Q: What is the target?

A: A response regulator transcription factor from Actinomycetota, possibly just one domain. The site spans helices, strands and loops.

Q: The target sequence is: MATARDDQVEVIRLGRLEVRPREFVAAVDGRALQRTVREFQLLTALARRRDRIVTRQELYTAVWQRPFRSHERSVDVYVKRLRRKLKEALPGSELIHTHYGFGYRLSPSVSQLFHTAATDR

The starting antibody Fv is: VH: QVQLVQSGAEVKKPGSSVKVSCKASGGSLSNALVSWVRQAPGQGLEWMGGILPKYRVTNYAQKFQGRVTITADESSAYMELSSLRSEDTAVYYCATDEGYGETGGFDYWGQGTLVTVSS VL: DIQMTQSPSTLSASVGDRVTITCRASQNINDYLAWYQQKPGKAPNLLIYKASTLQTGVPSRFSGSGSGTEFTLTISSLQPDDLATYYCQQGYDGFTFGQGTKVEVK

A model of the two together, with the target as the first chain:
């Protein structure tokens, strides 16, 4: 029996993307996303902070569990890798947004929402 | 056709504060990244800080941390600089990226506000 | 803060010349770089963002290239309207401008 704080199933859904952090699952339309352990940890950190701008420092601390250092590049490398894999699984959707000067955000893009609305007429 | 209109020129004494306003004419700032950039006479551009009002997040240049406060409402942004010194004499610009900072550049600029700090 | 260094500080050129301005970042900033043009007494105008994407309405004689720490703004054939001061700006961590490059008529 898990501890009281470990009993709950956490599910985070962003459209067709589903992240289950405690089950180590990331899937698009029910198909497992191909990713490394570190990529999954970064995706999970973004998903738990969905729709919010997250600094590189916050992401680094959450994933690497160490103080952020000047010139640290690990977050950018893994964001680039995640973007590529999400783009392959969801062509035409952009889930990771860069806010220059601030950080990153995981959520559906505004252009995707407007495209869908115009098409649905 | 979006225009950023800034408050008028000011003359200030050392040790005082200044608050410069920036209003979007015919639009809203709630969906923009708003930054403040200054330029001392004959000098280059210097970013002071910015705000993404929709996300309630600010970021300040290290040089101005503790002296600058940037706020915004739906139609206007404000920059307050405290403990003024003569080297703070500059033209202060507001500048926006209407794509929530997703382009990495500022495509709209205010006309500038001259702040003169002299004893 | 990330420091941005432009070269040259001043550039003399004739109408029709190919003009190249360089910008160096103190650390890797990916492609998070913009270029601006500023004329005396005016606010800057955005020319290029994401290192190489031309802003709407900017003439095609302007182009940008580079990534990482080294970036270039090129004006393929200088026009009288291009006489101005040019600034690069990083957007990786906060924002920082280069010190500027003044382009003058020879």
């Amino acid at each position: 029996m898990a501890t009281a704080r470990d009993d709950q199933v956490e599910v985070i859904r962003l459209g067709r993307l589903e992240v289950r952090p405690r089950e180590f699952v990331a899937a698009v339309d029910g198909r497992a996303l191909q990713r490394t352990v570190r990529e999954f940890q970064l995706l999970t950190a973004l998903a738990r902070r969905r729709d919010r701008i997250v600094t590189r420092q916050e992401l680094y601390t959450a994933v690497w569990q160490r103080p952020f250092r000047s010139h640290e590049r690990s977050v950018d490398v893994y964001v680039k890798r995640l973007r590529r894999k999400l783009k392959e699984a969801l062509p035409g959707s952009e889930l990771i947004h860069t806010h220059y000067g601030f950080g990153y955000r995981l959520s559906p893009s505004v252009s995707q929402l407007f495209h869908t609305a115009a098409t649905d007429r | 056709q979006v225009q950023l209109v800034q408050s008028g020129a000011e003359v200030k004494k050392p040790g005082s504060s200044v608050k410069v306003s920036c209003k979007a004419s015919g639009g809203s700032l709630s969906n923009a990244l708003v930054s403040w950039v200054r330029q001392a006479p004959g000098q280059g551009l210097e970013w002071m800080g910015g705000i993404l009002p929709k996300y309630r997040v600010t970021n300040y240049a290290q040089k101005f941390q503790g002296r600058v406060t940037i706020t915004a409402d739906e139609s206007s942004a404000y920059m307050e600089l405290s403990s003024l010194r003569s080297e703070d004499t500059a033209v202060y610009y507001c500048a926006t990226d209407e794509g929530y900072g997703e382009t990495g550049g500022f495509d709209y600029w205010g006309q500038g506000t001259l702040v003169t700090v002299s004893s | 803060d990330i420091q941005m260094t432009q070269s040259p500080s001043t550039l003399s050129a004739s109408v029709g010349d190919r003009v190249t301005i360089t910008c160096r970042a103190s650390q890797n900033i990916n492609d998070y770089l913009a270029w601006y043009q500023q004329k005396p007494g005016k606010a800057p105008n955005l020319l290029i963002y994401k290192a190489s994407t031309l802003q709407t309405g900017v003439p095609s004689r302007f182009s940008g290239s580079g990534s990482g720490t080294e970036f270039t703004l090129t004006i393929s054939s200088l026009q009288p309207d291009d006489l101005a001061t040019y600034y690069c700006q990083q957007g990786y961590d906060g924002f920082t401008f280069g010190q500027g490059t003044k382009v003058e008529v020879k």

How should I read the results?

A: Structures and binding effects are computed estimates, untested by experiment. Numbering is sequential along each chain. Binder residues are marked heavy or light; all others are the target's.

Q: How should light N28M/Y32L/G94N rank against the start?

A: Below it in predicted binding. Neither design has a reliable pose, so contacts cannot explain why.

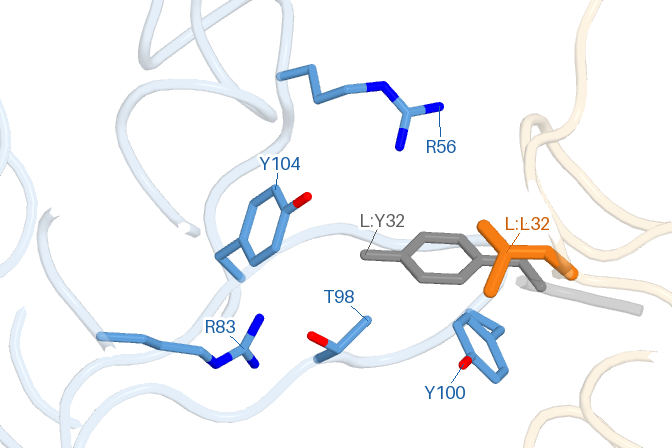
Light Y32L near target R56, T98 and Y100, with the old side chain gray, the new orange and target residues blue. Dashes in these pictures mark polar contacts in a single prediction; some don't hold up in repeat predictions, and the text doesn't count them.

Q: What does heavy L52W/N59M with light D93N do to the complex's strength?

A: Nothing notable is predicted. The pose stays uncertain, and the start remains the running best.

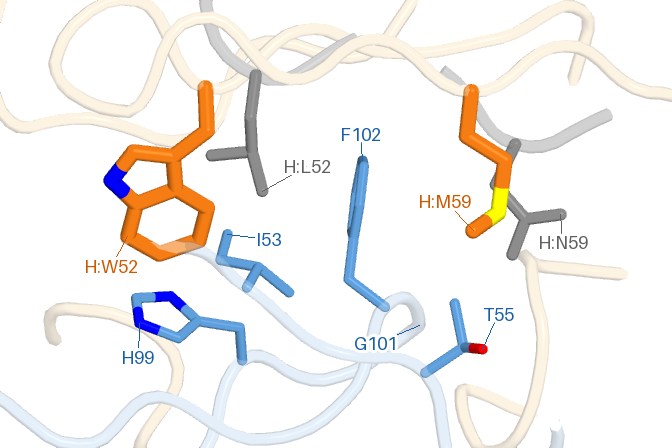
Heavy L52W/N59M near target I53, H99 and F102.

Q: True or false: light N30H/F95W costs some binding.

A: True, a loss is predicted, again without a dependable pose to interpret.

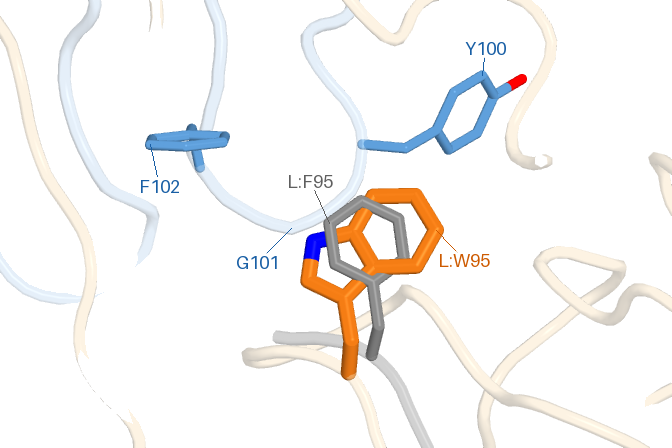
Light F95W near target Y100, G101 and F102.

Q: Is light G91N expected to keep, gain or lose binding?

A: It is expected to gain greatly, and becomes the running best. A confident pose emerges, with light N91 against target Y100 and a backbone-to-backbone hydrogen bond to G101. Asparagine may both add packing and steady a loop that glycine leaves flexible.

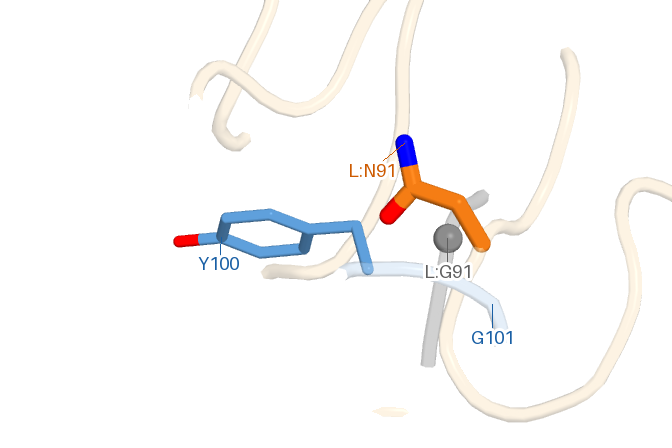
Light G91N near target Y100 and G101.

Q: Would it bind better or worse after light N30R/F95Y?

A: Far worse, by prediction, and the pose becomes uncertain. Beforehand, light N30 hydrogen-bonds to R73, and light F95 rests on target Y100, G101 and F102. Arginine may repel R73, or the added hydroxyl may fit poorly.

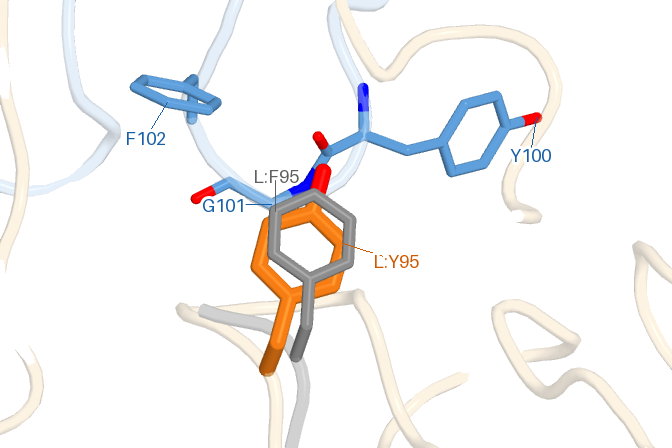
Light F95Y, overlaid on the earlier pose, near target Y100, G101 and F102.

Q: How does binding shift, if at all, with heavy Y55I?

A: Predicted binding falls sharply, leaving no reliable pose. Heavy Y55 lies against I53, H99 and R105 and hydrogen-bonds to R105. Isoleucine has neither ring nor hydroxyl, which probably explains the loss.

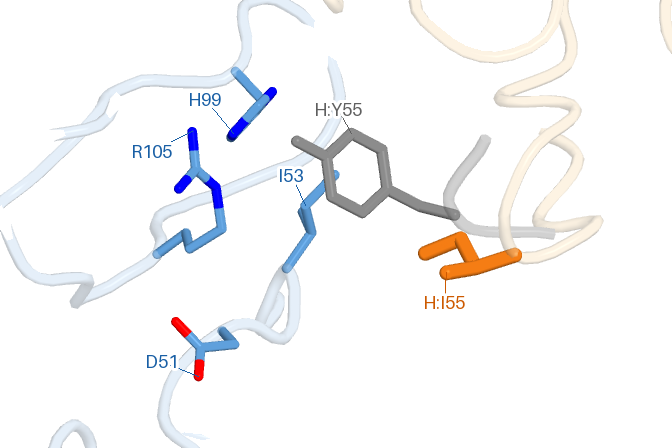
Heavy Y55I near target I53, H99 and R105.

Q: Where does heavy G101D with light K50L rank against the running best?

A: Below it in modeled binding. Light 50 still touches target Y100, but heavy 101 loses its backbone bond to that residue, and its CDR-H3 neighbors lose bonds to H97 and H99. The loop may need glycine's flexibility.

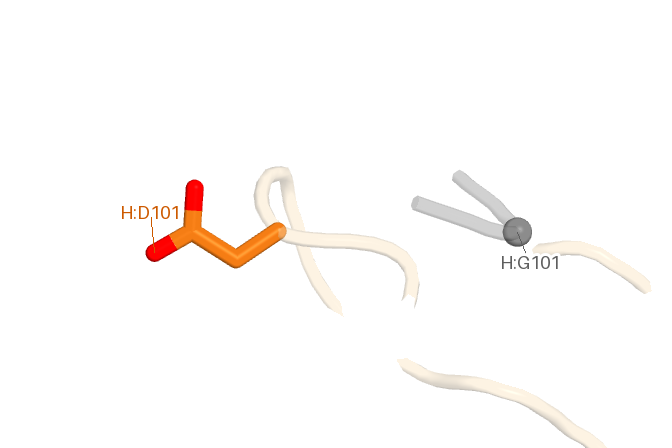
Heavy G101D, with the old binder overlaid on the new pose and no target residue close enough to draw.

Q: What does heavy L33I with light G94T do to the complex?

A: It greatly weakens predicted binding. Both positions keep their contacts, with F102 and G101 respectively, yet heavy Y55 and heavy E102 stop packing against H99. Branching near the backbone might shift the loops, though neither mutation is isolated.

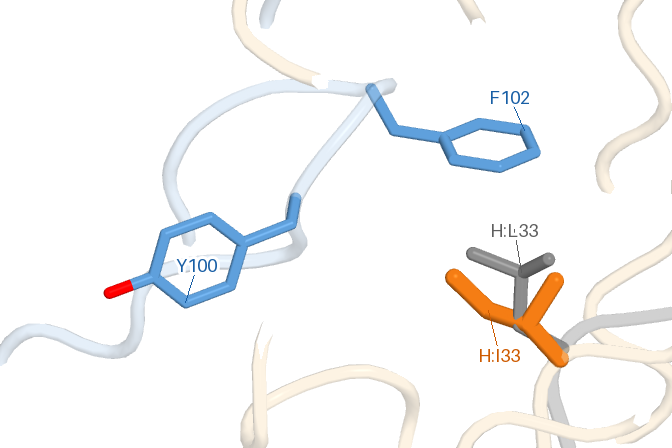
Heavy L33I near target Y100 and F102.

Q: True or false: heavy L33Y/G104N with light N91D costs binding.

A: True, as modeled. Heavy 33 and light 91 keep their contacts, and heavy N104 packs against target Y100, which glycine only grazes. Light K50 loses its hold on that ring, perhaps through crowding.

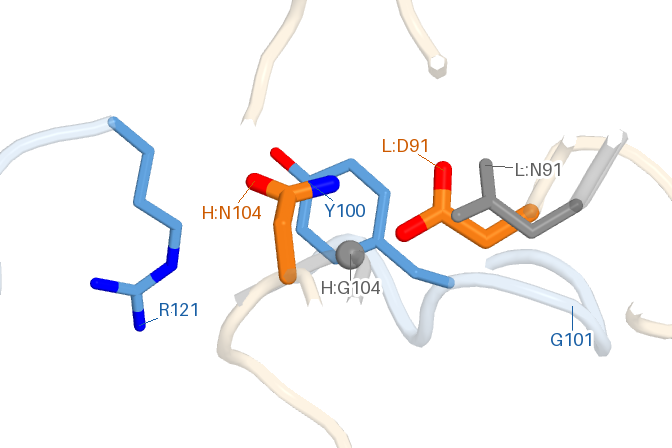
Light N91D and heavy G104N near target Y100, G101 and R121.

Q: Should heavy E102D/G104I with light N91L keep, gain or lose binding?

A: It is expected to lose a great deal. Heavy E102 hydrogen-bonds to H97, touches H99 and forms a salt bridge with R105; aspartate, perhaps too short, holds none of these. Heavy I104 gains packing against target Y100 while light L91 loses it, and CDR-H3 backbone bonds disappear.

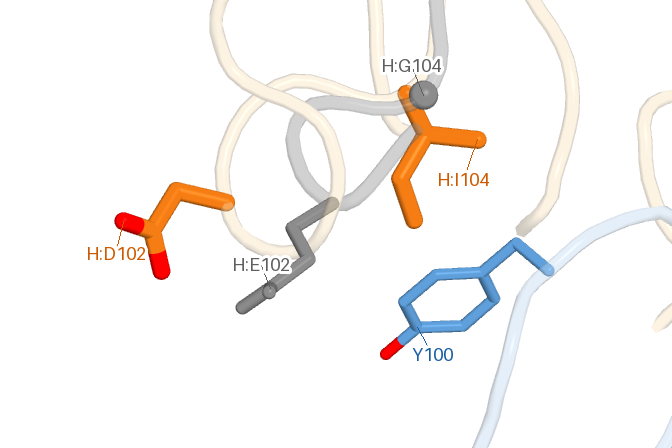
Heavy E102D/G104I near target Y100, with the old binder overlaid on the new pose.

Q: Is binding better or worse after heavy V57I/Y100N?

A: Better, by prediction, and both mutations carry forward. Heavy I57 keeps valine's contact with F102 and also reaches I53, plausibly covering this hydrophobic patch more fully. Heavy 100 keeps its backbone hydrogen bond to H99.

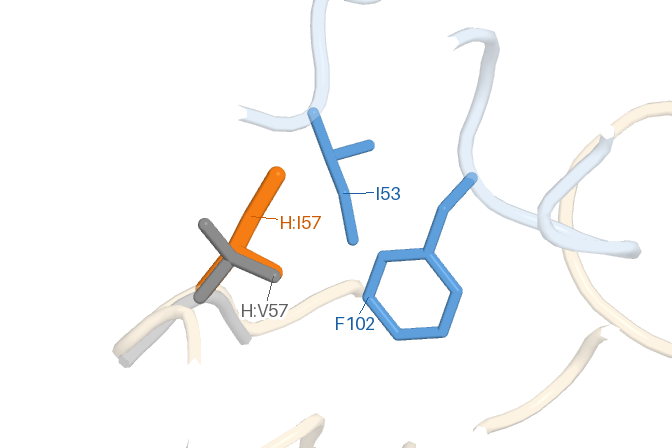
Heavy V57I near target I53 and F102.

Q: How does binding shift with heavy I57L/N100Y/T103D?

A: Steeply downward in the prediction, which the contacts do not explain. Heavy 57 still meets I53 and F102, heavy 100 still bonds to H99, and heavy 103 still only brushes target Y100.

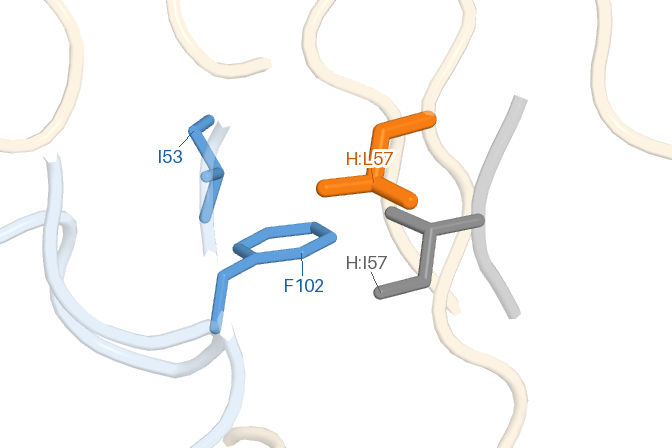
Heavy I57L near target I53 and F102.

Q: How should heavy T58S with light G94K rank?

A: Above the running best in predicted binding, so it takes over. The reason is unclear: heavy 58 still grazes F102 and light 94 keeps its backbone bond to G101, while heavy L52 loses contact with H99 and heavy N59 its bond to G101.

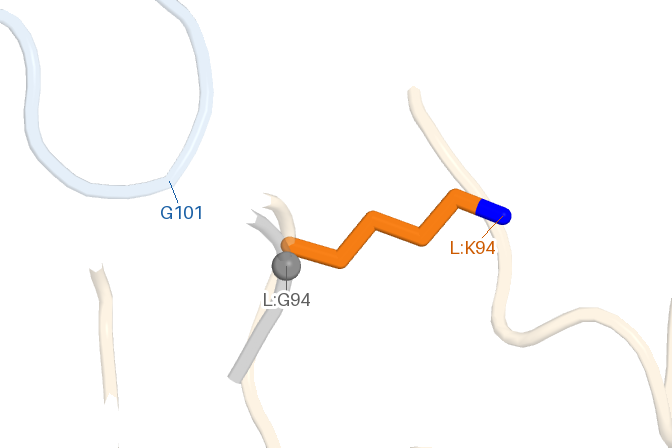
Light G94K near target G101.

Q: What does heavy L52V with light N30D/Y32F do to the complex?

A: It is predicted to strengthen it, and all three mutations are kept. Light 30 trades a hydrogen bond, by now to D76, for a salt bridge with R73. Light F32 gives up tyrosine's bonds to R56 and Y104 but stays against target T98 and Y100. Heavy V52 meets I53 as well as F102, and heavy Y55 gains D51. Charge pairing and packing may both contribute.

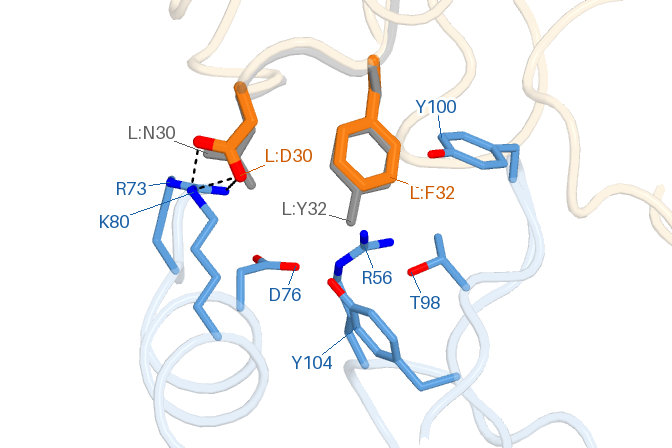
Light N30D/Y32F near target R56, R73, D76, T98 and Y100.

Q: True or false: heavy S58W/G104F with light Y92E costs binding.

A: True, the predicted loss is large and the pose becomes unreliable. Light Y92 hydrogen-bonds to R56, R73 and D76, a network glutamate could disrupt while repelling D76. The heavy mutations also put bulky rings where small residues only skim target F102 and Y100.

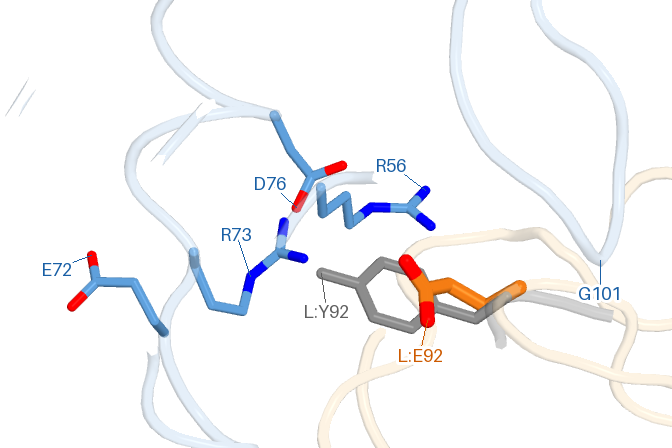
Light Y92E, overlaid on the earlier pose, near target R56, R73 and D76.

Q: Is heavy E102L expected to keep, gain or lose binding?

A: A loss is expected. Leucine gives up the contacts with H97, H99 and R105, only brushing target Y100 and Q112, and neighboring backbone bonds vanish. Alongside the aspartate design, this suggests that both charge and reach matter.

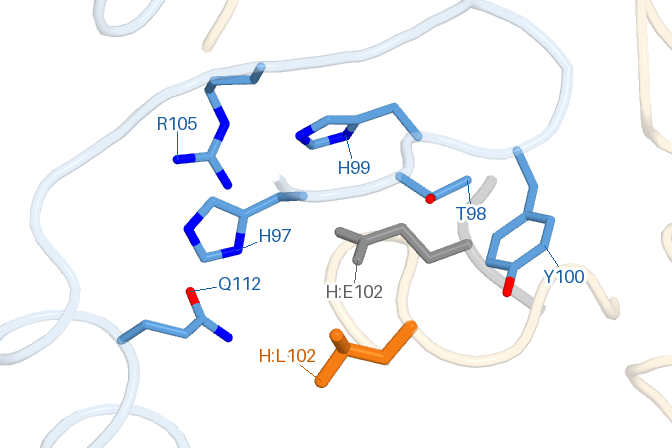
Heavy E102L near target H97, H99, Y100 and R105.

Q: Which design is best overall?

A: The one with heavy L52V/V57I/T58S/Y100N and light N30D/Y32F/G91N/G94K. It has a confident modeled interface and is predicted to bind far better than the start.

Its sequence is: VH: QVQLVQSGAEVKKPGSSVKVSCKASGGSLSNALVSWVRQAPGQGLEWMGGIVPKYRISNYAQKFQGRVTITADESSAYMELSSLRSEDTAVYYCATDEGNGETGGFDYWGQGTLVTVSS VL: DIQMTQSPSTLSASVGDRVTITCRASQNIDDFLAWYQQKPGKAPNLLIYKASTLQTGVPSRFSGSGSGTEFTLTISSLQPDDLATYYCQQNYDKFTFGQGTKVEVK

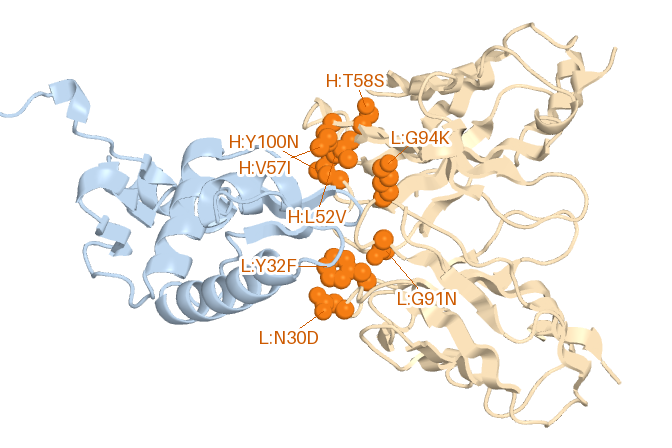
The whole final complex, target pale blue and binder pale orange, with side chains changed from the start as orange spheres.

Q: What does this target want from a binder?

A: The predictions favor a close fit around target Y100, G101 and F102. Asparagine at light 91 is the clearest gain, supported by phenylalanines at light 32 and 95 and backbone bonds from light 94 and heavy 101. Aliphatic side chains at heavy 33, 52 and 57 cover the patch formed by I53 and F102.

Around that center, they favor tyrosine at heavy 55 and glutamate at heavy 102, facing H99 and R105, each backed by a single mutation. Tyrosine at light 92 and aspartate at light 30 suit the region around R73, though that evidence comes from combined mutations.

They disfavor replacing heavy Y55 or heavy E102 with aliphatic residues. Less certainly, they disfavor arginine at light 30, larger rings at light 95, and giving up glycine at heavy 101 or 104.